A minibinder for a CheY-like receiver domain

The binder covered a mixed surface on its target, a CheY or CheY-like receiver domain from Flavobacterium noncentrifugens. There, a helix presented a hydrophobic patch flanked by acidic side chains, next to a loop offering polar side chains and backbone groups. All structures and binding outcomes described here were predicted by computation, and none was measured.

Target sequence: MVSHSLSCFNVLMTTVPTIFYTDDDEDDLFIFKEAARNILVRIEIFNLGDKLMFALHNPPPFPAIIFIDLNMPGISGYDYIEQIRSFALLENLPIVVLSTASDPVTIERCKKIGVNYYITKPTSMQLLTKSIEFALRIEWENFNPSLAQFHHKH

Starting binder, 64 residues: MPMTPAERKRALMRMKAKLLLRHYKEELRKGVPEAPAILAVLNQPRSPEFDAVIDELFEEVEAQ

Predicted complex (target, then binder):
Amino acid sequence: MVSHSLSCFNVLMTTVPTIFYTDDDEDDLFIFKEAARNILVRIEIFNLGDKLMFALHNPPPFPAIIFIDLNMPGISGYDYIEQIRSFALLENLPIVVLSTASDPVTIERCKKIGVNYYITKPTSMQLLTKSIEFALRIEWENFNPSLAQFHHKH
Amino acid sequence: MPMTPAERKRALMRMKAKLLLRHYKEELRKGVPEAPAILAVLNQPRSPEFDAVIDELFEEVEAQ
């Protein structure tokens, strides 16, 4: 009983998904970590897209999902998304945009370049937590949203 | 590097201020006049430390 229970517990703990989040805004990196503090996940944050790319090419950890901001100085989030999609090993990796932009042109562009889900940054911690939890529950293999379903509004 | 308790307290205060500022900007984008939008930010407990963080955030926005 105890030995079996400990074995199941160890397997569960080693299968905790890892989330990568990239944003040059240190406040939003902190907010994201706080929003996910009670979710059973490991979080790696990156304040620069080149650090994200390095981590993706040097597992472990390999992320179950990436959250990425669009507005970064120098090379934009759009460019990093296209880079990720250019690698066959990463073609099925879920990419979620988390951005303050909510205009249809931006959202449609993201869907076209291979983003899987778009979240407009919410104005509360609770809404952000719910958004992260929702993204973690998506069955990405069967997720083929319309444009309206692609965008997580608050 | 782990945060000290004081660093964490300030980071949480800055987090709260950032979310309030985001709410203010969203109200302006929806067409709410500035005075009512500001009142939504100010309708919460304040301290000199919180006010200073708000001022820092406004200065950062105006700088870029």

At the start, the binder's first helix lay across this surface. Its Ala11, Leu12, Met15 and Leu19 covered the target's Phe30 and Ile31, while its Arg8, Arg14, Lys18 and Arg22 paired with the surrounding acids.

Round 1 introduced R22I, and predicted binding deteriorated relative to the starting design. The binder's Arg22 had formed a salt bridge with the target's Asp28, hydrogen-bonded to the backbone of Pro122 and rested against Lys121 and Thr123. The variant could not be placed reliably, perhaps because isoleucine has neither the reach nor the charge for those polar bonds.

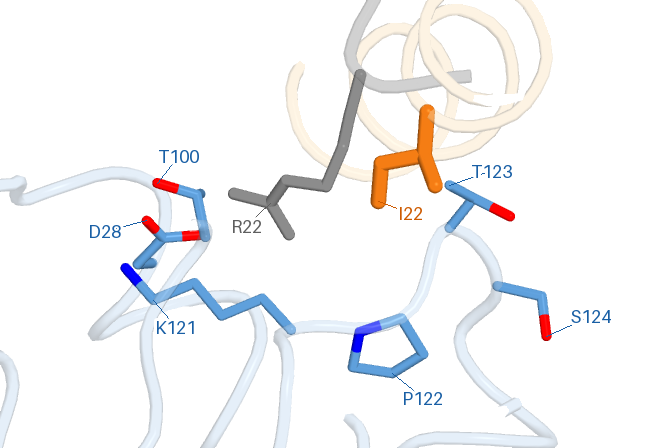
R22I overlaid on the earlier pose, with the old side chain in gray, the new one in orange and target residues, including Asp28, Lys121, Pro122 and Thr123, in blue. In every panel, a dashed line is a polar contact in that particular model; the description keeps to bonds found in a majority of the models.

If edited by M15N, as in round 2, the binder was expected to bind less strongly. Its Met15 had lain against the target's Phe30, Ile31, Glu34 and Met125. No dependable arrangement emerged for the variant; asparagine's polar amide may have been awkward to bury in these largely hydrophobic surroundings. The starting design remained the running best.

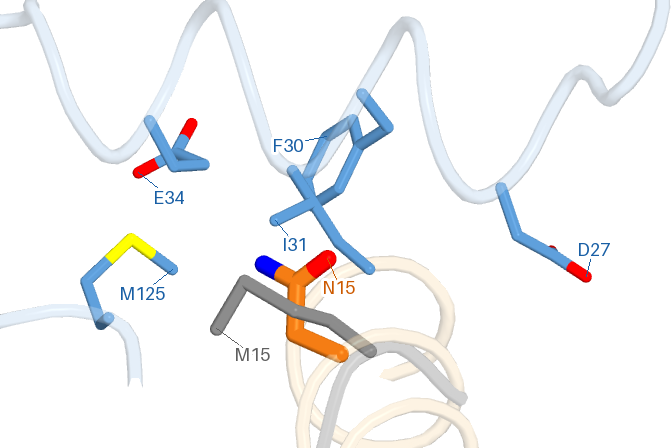
M15N overlaid on the earlier pose, beside target Phe30, Ile31, Glu34 and Met125.

Bearing the E26Q substitution in round 3, the binder was predicted to bind more strongly. Glu26, on its first helix, had made no lasting contact, whereas glutamine grazed the target's Lys121 and Thr123. The binder's Leu19 also reached target Ser124. Shedding a negative charge may have helped against this acidic surface, though such light contacts left the cause uncertain. E26Q was carried forward.

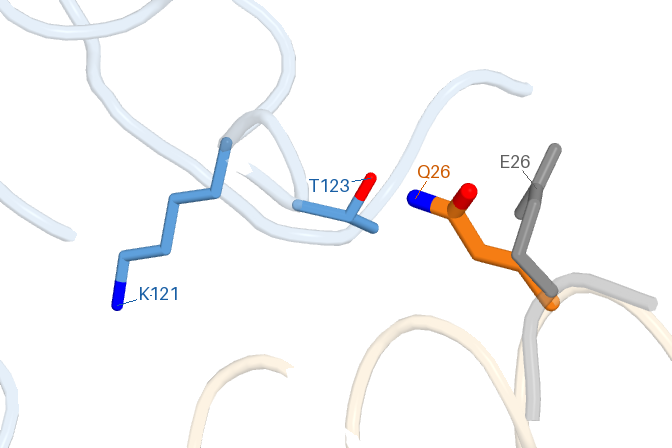
E26Q beside target Lys121 and Thr123.

Versus the running best, the M15S variant of round 4 was modelled as the stronger binder. Serine touched only the target's Ile31, giving up methionine's contacts with Phe30, Glu34 and Met125. Lost contacts could not explain a gain, but a small side chain may have let the helix settle more comfortably than either methionine or asparagine did. M15S was kept.

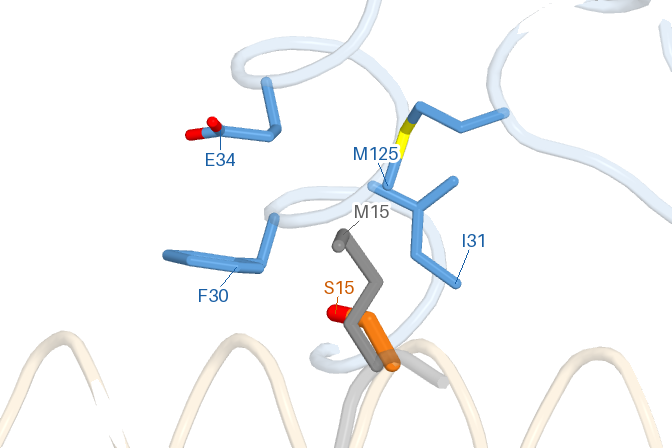
M15S beside target Phe30, Ile31, Glu34 and Met125.

Round 5 brought A17K, and computed binding improved. Neither side chain at this first-helix position held on to the target, so the effect was presumably indirect. The binder's Ser15 gained contact with target Phe30, its His23 hydrogen-bonded to target Thr123, and its Glu62 met target Ser124. Meanwhile, target Asp27 lost its packing with binder Arg14 and its salt bridge with binder Lys18, and the binder's Leu19 left Ser124. A17K joined the running best.

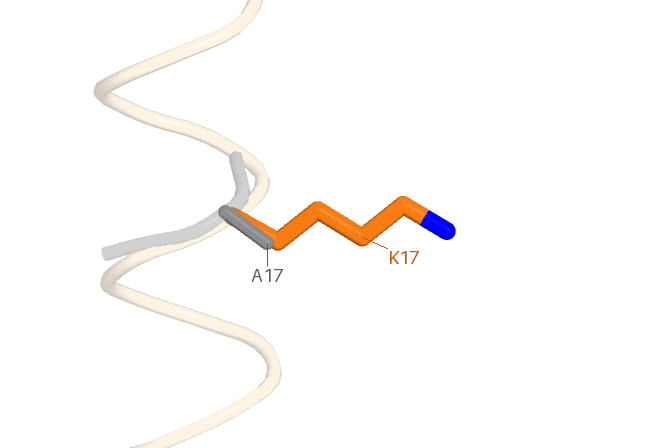
A17K, with no target residue near enough to draw.

With E62K, in round 6, the binder was expected to bind less strongly. Glu62, on its third helix, had leaned on the target's Ser124 and Met125 and hydrogen-bonded to the backbone of Met125 and Gln126. A carboxylate suits the exposed backbone NH groups at the start of a helix, whereas lysine cannot accept their hydrogen bonds, and here it found no stable partner. The bond from binder His23 to target Thr123 also vanished, and the substitution was dropped.

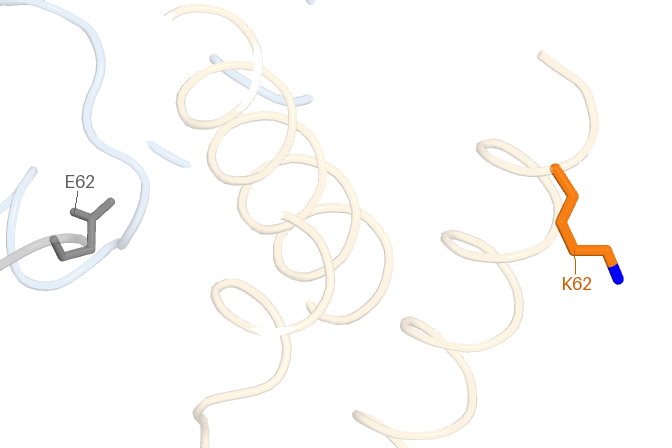
E62K, with the old binder overlaid on the new pose and no target residue near enough to draw.

Bearing R8K and E62L in round 7, the binder was predicted to bind far less strongly. Lysine preserved the salt bridge from position 8, on the binder's first helix, to the target's Glu34. Leucine at 62 lost glutamate's hold on target Ser124, Met125 and Gln126. That was the more visible damage, but the blame could not be divided between the substitutions, and neither was kept.

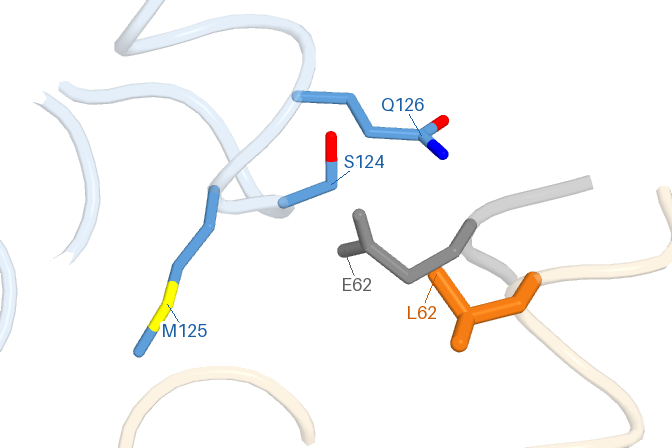
E62L beside target Ser124, Met125 and Gln126.

Against the running best, round 8's R8P variant was by far the weaker binder in the predictions. The salt bridge to target Glu34 disappeared, and the binder's Met3 came away from target Phe30. Proline lacks a backbone NH as well as a charge, so it may also have disturbed the beginning of the helix. Arginine stayed.

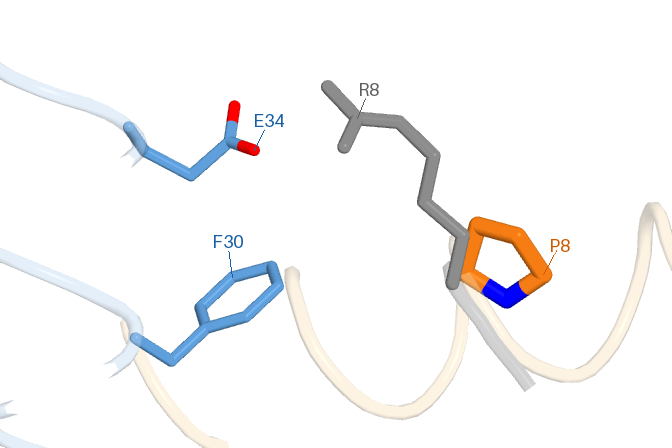
R8P beside target Phe30 and Glu34.

Round 9 tested E62D, and modelled binding deteriorated. Aspartate retained the hydrogen bonds to the backbone of target Met125 and Gln126 but no longer nestled against Ser124 and Met125. Since the charge was unchanged, glutamate's extra methylene group probably supplied useful reach and packing. Glutamate was retained.

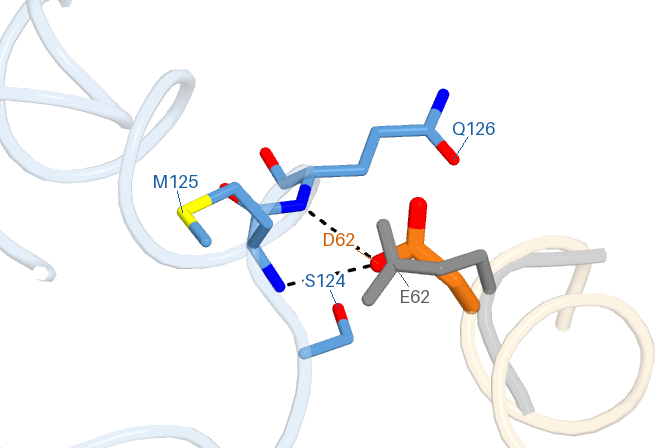
E62D beside target Ser124, Met125 and Gln126.

If given F58S and E62L, as in round 10, the binder was expected to bind less strongly. Its Phe58, also on the third helix, had only brushed the target's Met125, and neither new side chain engaged the target. Both were discarded. The decline was milder than in round 7, which shared E62L, hinting that R8K had carried a cost despite its salt bridge, although no variant isolated it.

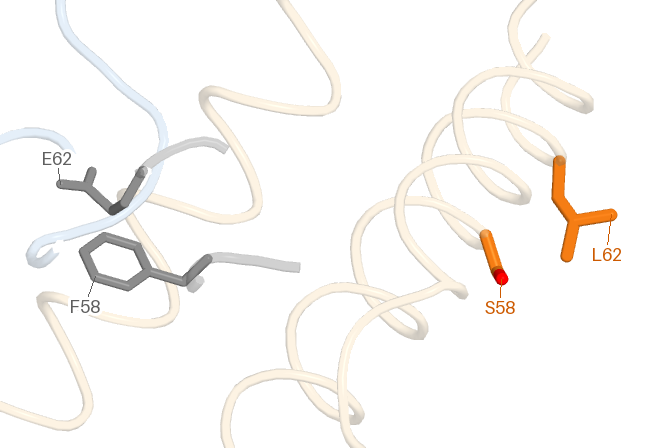
F58S and E62L, with the old binder overlaid on the new pose and no target residue near enough to draw.

Bearing A11M in round 11, the binder had about the same predicted binding strength. Methionine lay against the target's Phe30 as alanine had, and the binder's Lys18 regained its salt bridge with target Asp27. This first-helix position apparently had room for more bulk without rewarding it, so the running best stood.

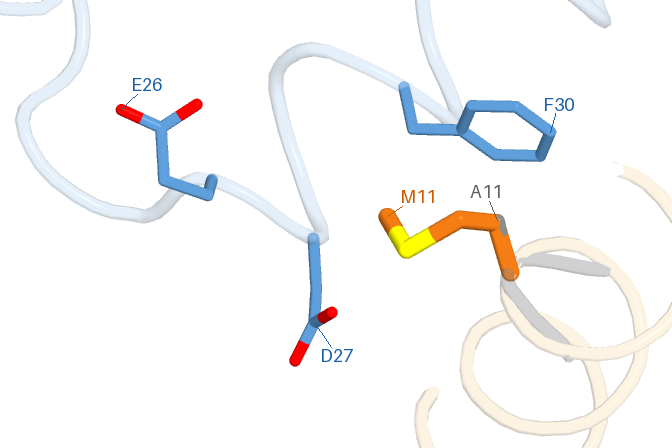
A11M beside target Glu26, Asp27 and Phe30.

Versus the running best, the variant with L19Y and E62T in round 12 was computed to be much the weaker binder. The binder's Leu19 had fitted among target Ile31, Thr123 and Met125, where tyrosine may have been too bulky, while threonine at 62 lacked glutamate's length and charge. With two substitutions and no trustworthy pose, both explanations remained guesses. The pair was set aside.

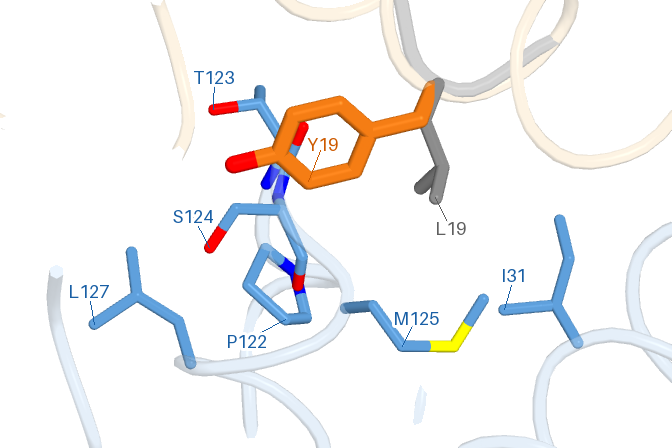
L19Y overlaid on the earlier pose, beside target Ile31, Thr123, Ser124 and Met125.

Round 13 combined S15A and H23Y, and predicted binding improved. Alanine kept serine's contacts with the target's Phe30 and Ile31 without bringing a hydroxyl to that hydrophobic patch. Further along the first helix, tyrosine lost histidine's hydrogen bond to target Thr123 but still rested on it, and binder Leu19 returned to target Ser124. Either substitution could have supplied the gain, and both were carried forward.

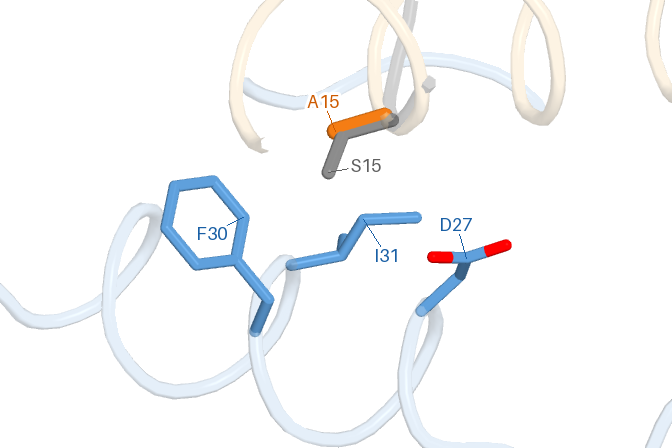
S15A beside target Asp27, Phe30 and Ile31.

Edited by L12Y in round 14, the binder was expected to bind less strongly. Its Leu12 had touched the target's Phe30, and tyrosine reached Glu34 as well. The added contact did not explain the decline, though the larger ring may have crowded that acid. Leucine stayed.

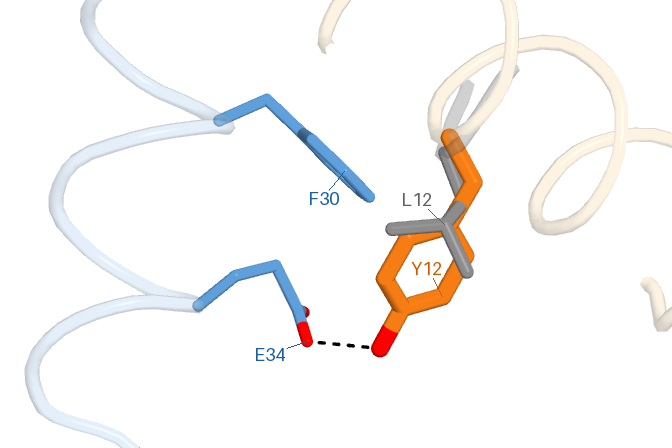
L12Y beside target Phe30 and Glu34.

Bearing R22Y in round 15, the binder was predicted to bind far less strongly. As with isoleucine, no convincing placement was found. Size alone seemed unable to replace arginine's bonds to target Asp28 and the Pro122 backbone, which apparently outweighed any repulsion from target Lys121. Arginine was retained.

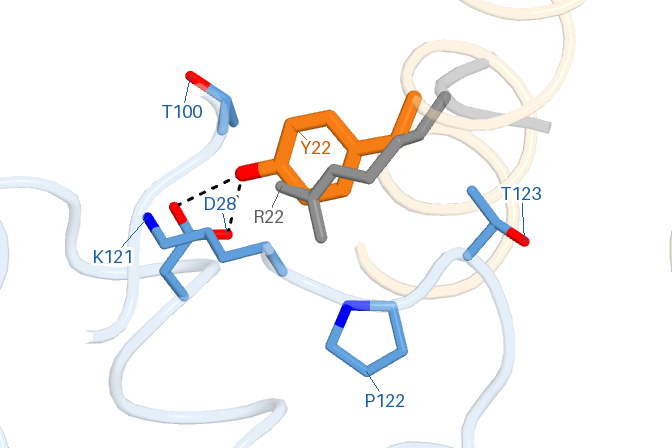
R22Y overlaid on the earlier pose, beside target Asp28, Lys121, Pro122 and Thr123.

Compared with the running best, round 16's K18Y variant was modelled as a much weaker binder. The binder's Lys18 had formed a salt bridge with target Asp25 while lying along Asp27 and Ile31. Tyrosine kept that packing, extended it to Asp28 and hydrogen-bonded to Asp25 and Asp28. A neutral hydroxyl was probably a poor exchange for a positive charge among clustered acids, and the substitution was dropped.

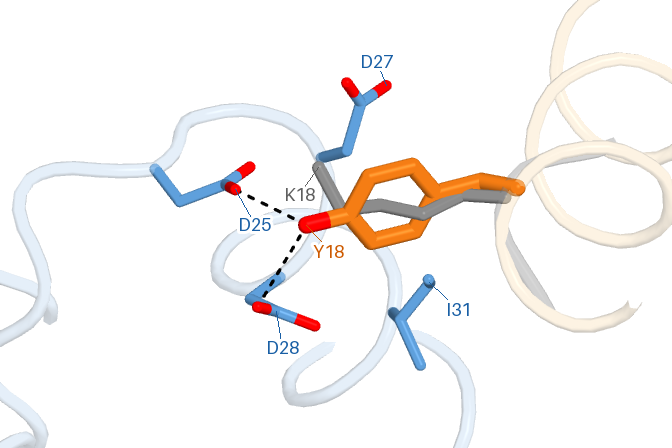
K18Y beside target Asp25, Asp27, Asp28 and Ile31.

The best design overall came from round 13. It differed from the start by M15A, A17K, H23Y and E26Q, and was predicted to bind far better, with a confidently modelled interface.

Final binder: MPMTPAERKRALMRAKKKLLLRYYKQELRKGVPEAPAILAVLNQPRSPEFDAVIDELFEEVEAQ

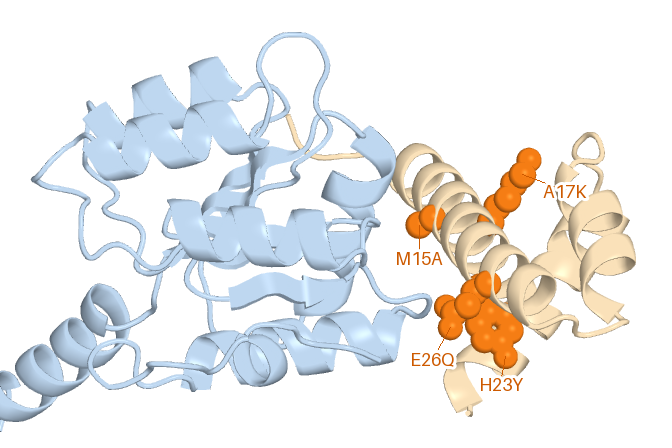
The whole final complex, with the target in pale blue, the binder in pale orange and the side chains that differ from the start as orange spheres.

For this target, the predictions favored a helix with positive charges facing the acids: binder Arg8 at target Glu34, Lys18 at Asp25, and Arg22 at Asp28 and the Pro122 backbone. Between them, they favored modest nonpolar side chains over target Phe30 and Ile31, with leucine at binder positions 12 and 19 and a small residue at 15, while position 11 tolerated methionine. On the binder's third helix, they preferred a full-length glutamate at 62, reaching the backbone of target Met125 and Gln126. Binder Lys17 and Gln26 helped with little or no direct contact, and Tyr23 was supported only together with Ala15. The predictions argued against uncharged replacements at binder positions 18 and 22, proline at 8, asparagine at 15, tyrosine at 12, and shortening Glu62 or reversing its charge.